Reshaping a minibinder for PTS glucose transporter subunit IIA

The target is subunit IIA of a Corynebacterium PTS glucose transporter, or possibly one domain of it.

Target sequence: MNAALAGAATGTRTERSTDSPAAQPQDHGPLEVRAPIPGTVIPLSQVEDKTFASETVGRGLAIRPEQGVLEAVAPVSGRIMQLFPHAFAIMTDDRIGVLVHLGIDTVELNGQGFTVHAAKGDHVVQGQPIVTYDVPAVAAAGRPTTVPVVVMDSRRMEITMASEPAENESVTTMRPLFSVEKPTPRG

Starting minibinder, 69 residues: DDFEEIQLVVLPDGGGRHLLVAARLEDEDEWDMYTLEELTRRQFRKVLRYARENGREDALELLENFRFR

The site includes target strands carrying M81, M91 and M152, a helix carrying T51 and F52, and charged residues such as R79, R95 and D153. All structures and outcomes here come from computation, not from experiment. Each mutant is built on and compared with the baseline, the best design so far. Residues are the binder's unless assigned to the target.

1. What do P12->T and W31->E do? P12 rests against target D49, T51 and F52, while W31 lies on target M81, M91 and R95 and bonds through its backbone to target R79. The calculation strongly disfavors the pair, and the binder cannot be placed reliably. Either polar replacement could remove important packing.

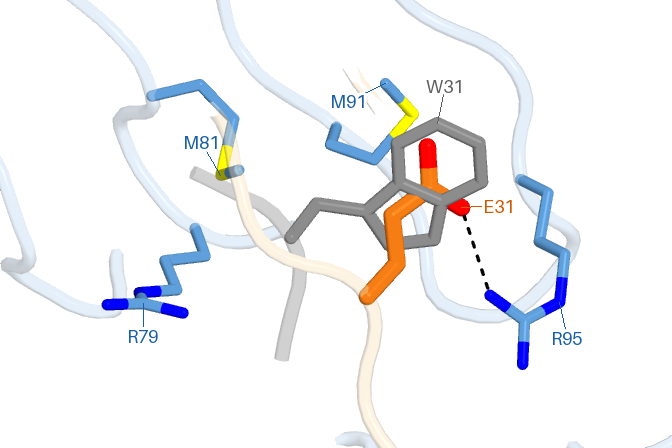
W31->E beside target R79, M81, M91 and R95, with the old side chain gray, the new one orange and the target's residues blue. Here and below, any dashes link polar atoms that lie close in one sampled model; the text goes by what most predictions agree on, which may be fewer bonds.

2. How do Q7->R and G14->A fare? Q7 hydrogen-bonds to the backbone of target R95 and touches target D153; G14 grazes target V107 and E108. The modelled interaction gets weaker. A14 changes little, but R7 loses its hydrogen bond, and L8 and Y50 lose theirs to target D153. Arginine may fit this spot poorly despite the nearby acid.

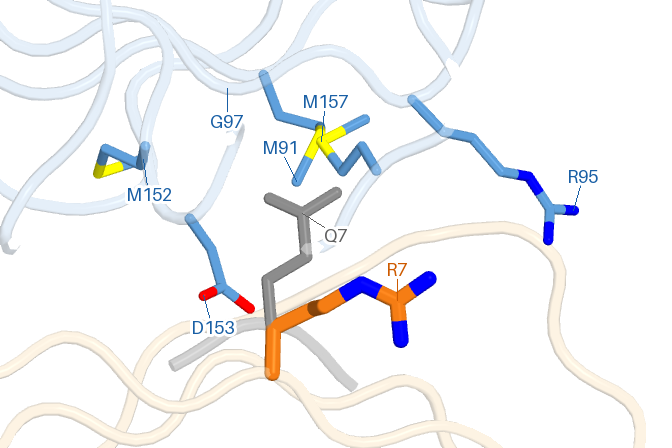
Q7->R near target R95, M152 and D153.

3. What follows from V9->T, E30->D and V47->A? V9 meets target M152, E30 pairs with target R79 and bonds to target H123, and V47 has no lasting target contact. This mutant is much less likely to bind, by the model. T9 still meets target M152 and D30 keeps the salt bridge, though not the histidine bond. Backbone bonds to target D153 and R156 disappear, perhaps because the binder's own packing is disturbed.

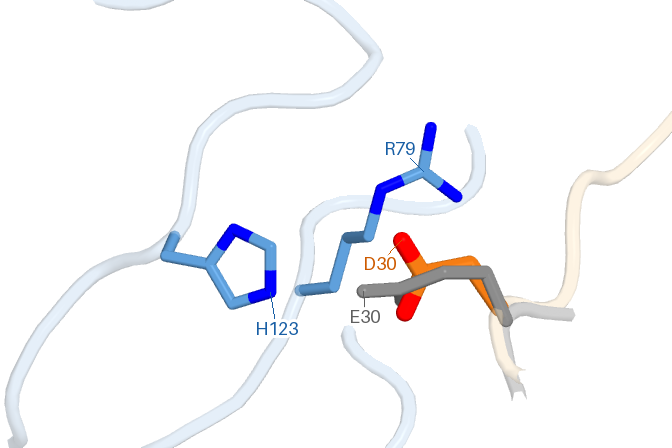
E30->D with target R79 and H123.

4. What about E5->D, E30->G and D32->S? These acids form salt bridges with target R95, R79 and K120, respectively. The combination is predicted to be very damaging. D5 keeps its bridge with less packing, G30 loses contact, and S32 only brushes the target. Removing so much negative charge beside a basic patch probably contributes.

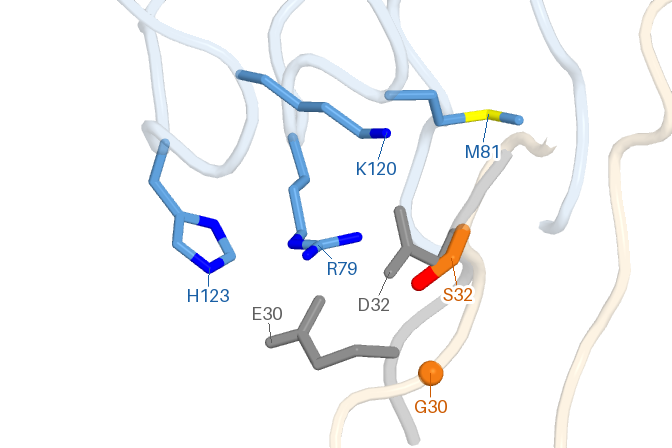
E30->G and D32->S near target R79, K120 and H123.

5. How does the model treat Q7->R, A22->Y and E30->L? Q7 bonds to the backbone of target R95, A22 touches target M81, and E30 pairs with target R79. The modelled interaction gets far weaker. Y22 reaches target M91 and G97, but the binder shifts, L30 makes no contact, and W31 leaves target M81. New salt bridges elsewhere do not compensate. Tyrosine's bulk may help displace the binder.

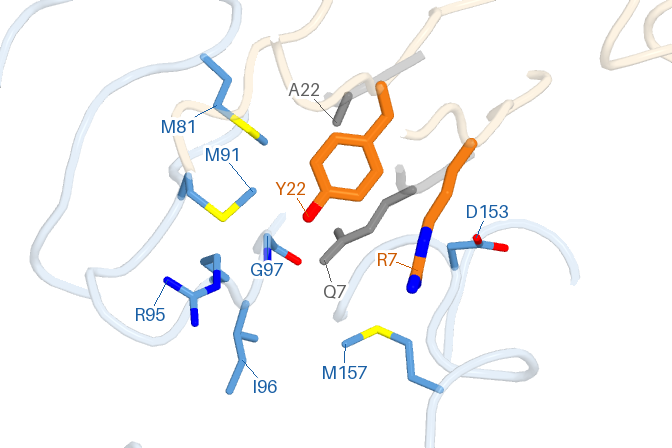
Q7->R and A22->Y near target M81, M91, G97 and D153.

6. What happens with R17->L and E30->D? R17 has no regular target partner, while E30 engages target R79 and H123. The calculation favors this mutant, which becomes the baseline. L17 settles against target T51, D30 keeps the salt bridge, and V10 gains packing with target T56. Leucine's nonpolar contact is a plausible source of the gain, though it is not tested alone.

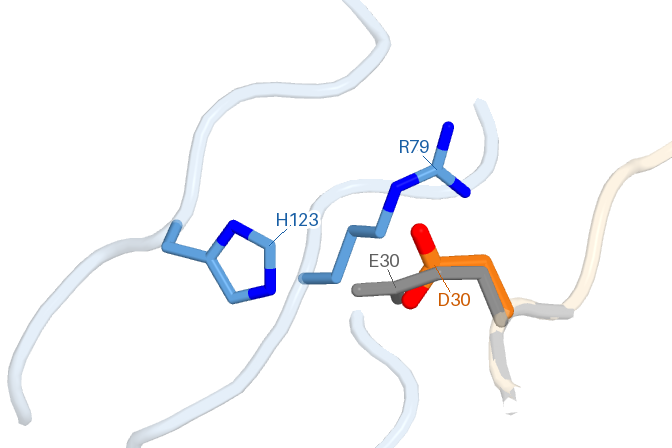
E30->D alongside target R79 and H123.

7. What is the effect of V9->T and L11->I? V9 contacts target M152, and L11 contacts target F52 and V57. Together they are predicted to be very harmful. The binder shifts, I11 moves to target L99, and L8 loses its backbone bond to target D153. Changed polarity or branching may unseat the first strand.

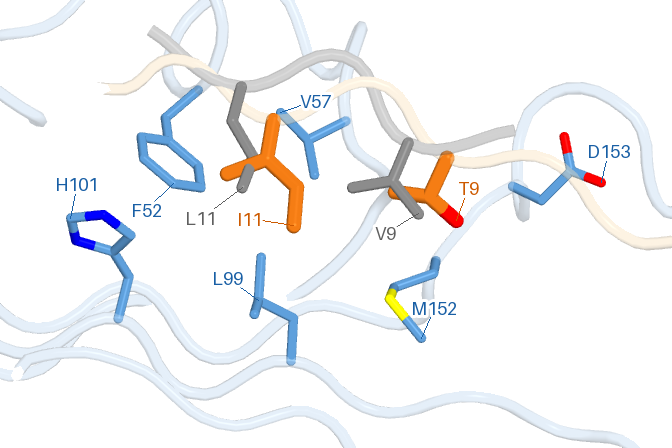
V9->T and L11->I among target F52, V57, L99 and M152.

8. What comes of I6->V, D13->E and D32->N? I6 skims target D153, D13 skims target V107, and D32 now pairs with target R79. The modelled interaction gets stronger, and these replacements join the baseline. E13 hydrogen-bonds to target H86 and H101 and lies against target V107, while N32 hydrogen-bonds to target R79 and V6 remains peripheral. Glutamate's extra methylene probably supplies useful reach, although the credit cannot be divided.

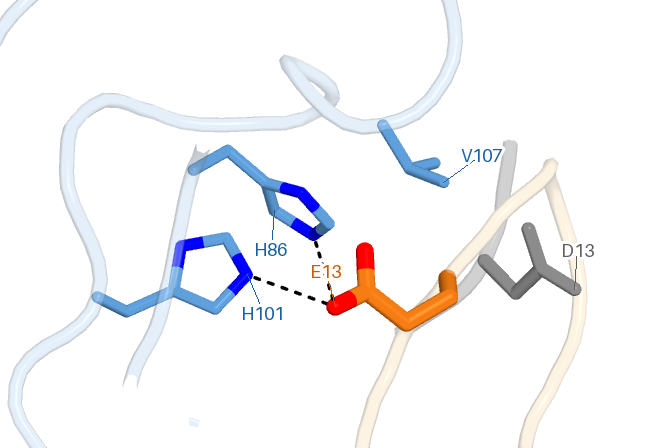
D13->E with target H86, H101 and V107.

9. How do L11->I, L63->M and N65->R compare? L11 sits against target F52 and V57; the other two lie away from the interface. The set is predicted to be tolerated, with no real gain, so the baseline stays. I11 makes only light contacts, and M63 and R65 make none that persist. Isoleucine seems acceptable here, which casts suspicion on T9 in mutant 7.

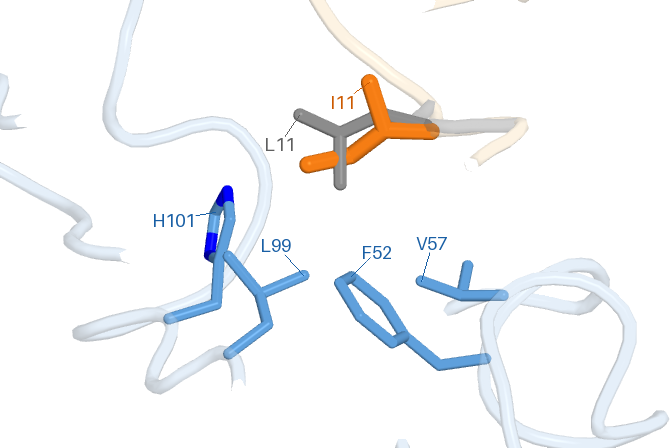
L11->I near target F52, V57, L99 and H101.

10. What do V9->T and E38->Q bring? V9 touches target M152, while E38 has no consistent partner. By the model, binding becomes much less likely. T9 still touches target M152 and Q38 stays clear, so the contacts offer no explanation. Threonine resembles valine in shape, and burying its hydroxyl may be the cost.

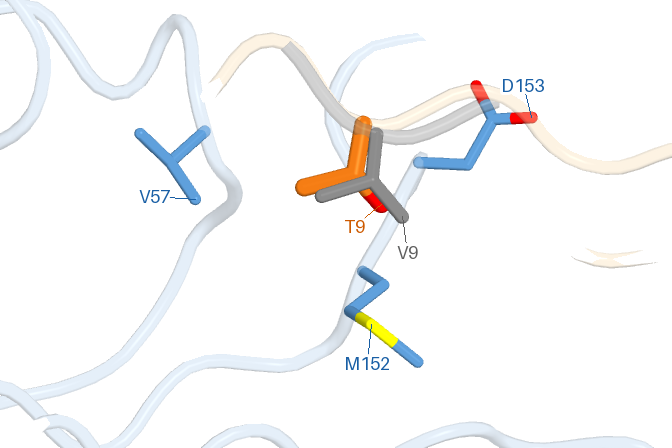
V9->T near target V57, M152 and D153.

11. What changes with E5->A, L17->I and Y50->R? E5 pairs with target R95, L17 meets target T51, and Y50 bonds to target D153. The mutant is heavily disfavored by the calculation. I17 keeps its contact, but A5 and R50 lose theirs, and E13 slips off target H101 and V107. The lost polar links probably matter; arginine forms no substitute bridge.

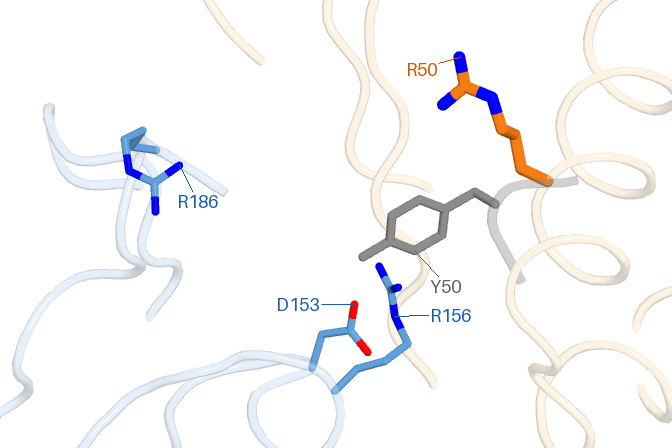
Y50->R near target D153 and R156.

12. How do E5->R, L8->I and V9->T turn out? E5 pairs with target R95, the L8 backbone bonds to target D153, and V9 meets target M152. The modelled interaction weakens sharply. R5 puts positive charge beside target R95, I8 loses the backbone bond, and Q7 loses its contacts. Repulsion may add to any cost of T9.

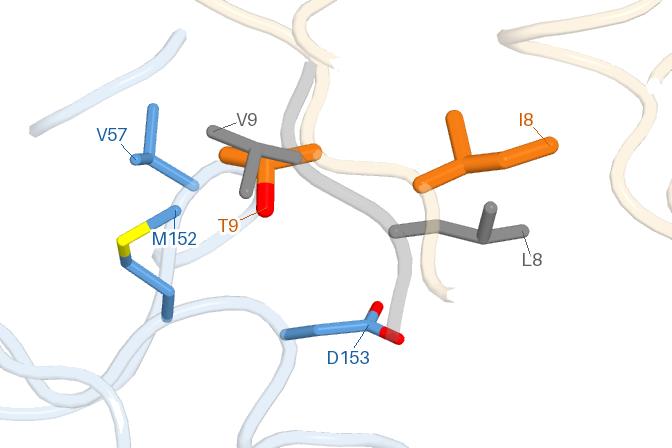
V9->T and L8->I beside target V57, M152 and D153.

13. What results from L11->T and L17->I? L11 covers target F52 and V57, and L17 covers target T51. The pair is predicted to be highly damaging. T11 only grazes target V57, and I17 scarcely reaches target T51. Since isoleucine is tolerated at 11, threonine may be too small or polar, though I17 could share the blame.

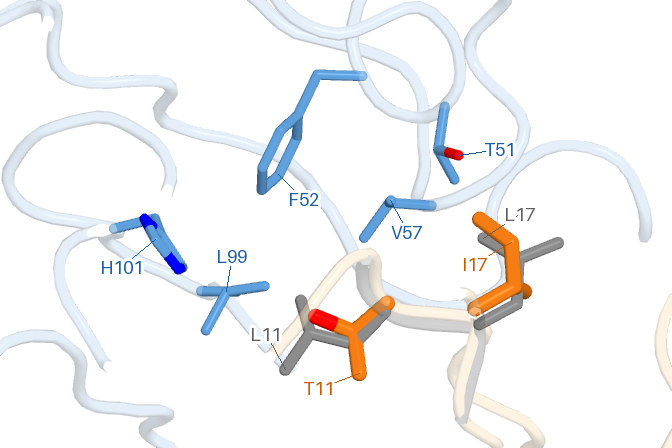
L11->T and L17->I near target T51, F52 and V57.

14. What about V10->S, P12->E and A22->G? V10 rests on target T56, P12 on target D49, T51 and F52, and A22 on target M81. This mutant is far less likely to bind, by the model. S10 and G22 keep only faint contacts, and E12 brings negative charge near target D49. Thinner packing and repulsion probably combine.

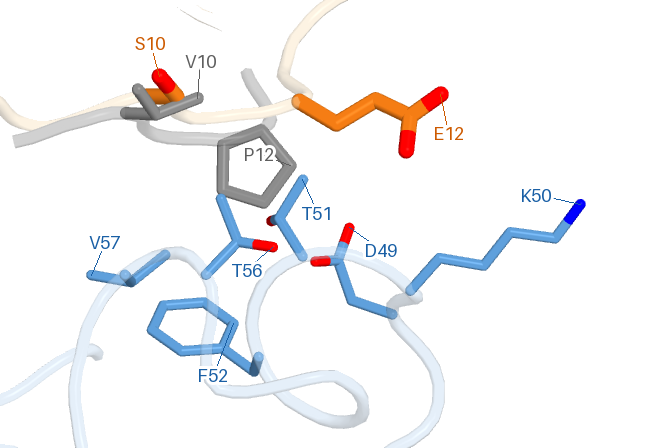
P12->E and V10->S near target D49, T51, F52 and T56.

15. How does the model judge E5->L, L17->F and Y50->M? The old residues engage target R95, T51 and D153, respectively. The calculation disfavors the set by a wide margin. F17 still meets target T51, but L5 and M50 lose contact, and the L8 backbone bond breaks. These nonpolar side chains cannot reproduce the salt bridge and hydrogen bond, a likely cause.

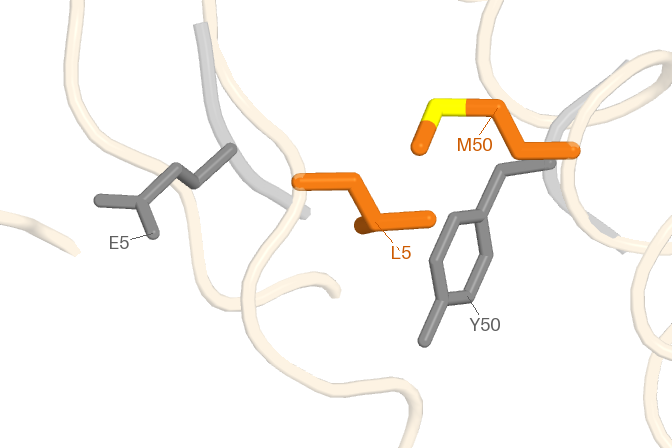
Y50->M and E5->L, with the old binder laid onto the new pose and no target residue close enough to draw.

16. What do L8->I, L11->N and M33->A do? The L8 backbone bonds to target D153, L11 meets target F52 and V57, and M33 lies across target M81, Q82 and M152. The replacements are predicted to be severely harmful, leaving no trustworthy binding position. Stripping nonpolar surface from separate patches may be responsible.

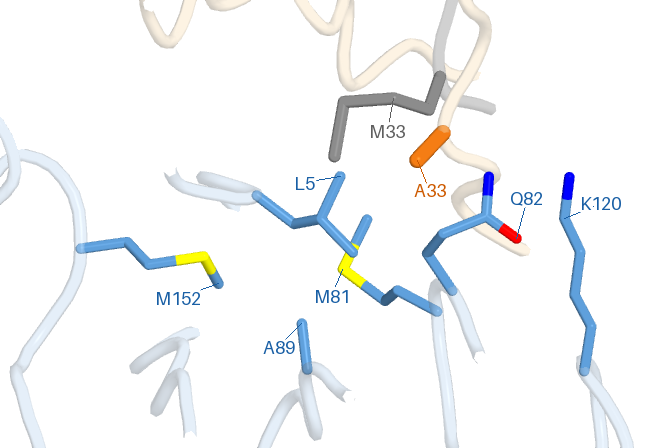
M33->A near target M81, Q82 and M152.

17. What happens with Q7->E, P12->Q and N54->D? Q7 contacts target R95 and D153, P12 contacts target D49, T51 and F52, and N54 bonds to target R156. The calculation strongly disfavors the mutant and finds no dependable placement. E7 might repel target D153, and Q12 might lose proline's compact fit.

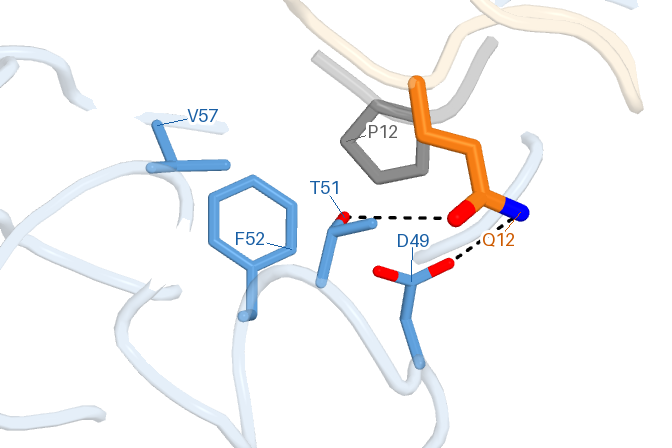
P12->Q near target D49, T51, F52 and V57.

The best design is mutant 8, carrying I6->V, D13->E, R17->L, E30->D and D32->N. Its interface is modelled with confidence, and it is predicted to be much more likely to bind than the start.

Final sequence: DDFEEVQLVVLPEGGGLHLLVAARLEDEDDWNMYTLEELTRRQFRKVLRYARENGREDALELLENFRFR

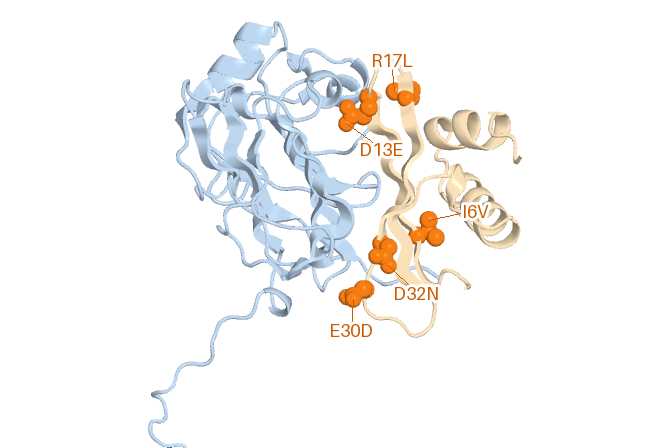
The final complex, with the target pale blue, the binder pale orange and side chains that differ from the start as orange spheres.

What does this target want? Replacements come in groups, so each preference is an inference. The predictions favor a nonpolar center: V9 against target M152, V10 against target T56, leucine or isoleucine at 11 near target F52 and V57, and P12 and L17 against target T51. W31, M33 and a small A22 cover the patch around target M81.

Around that center, they favor well-placed polar partners: E5 and Q7 for target R95, E13 for target H86 and H101, D30 and N32 for target R79, the L8 backbone and Y50 for target D153, and N54 for target R156. They argue against polar side chains at 9 through 12, shrinking the large nonpolar residues, losing the polar links at 5 and 50, and placing like charges beside target D49 or R95.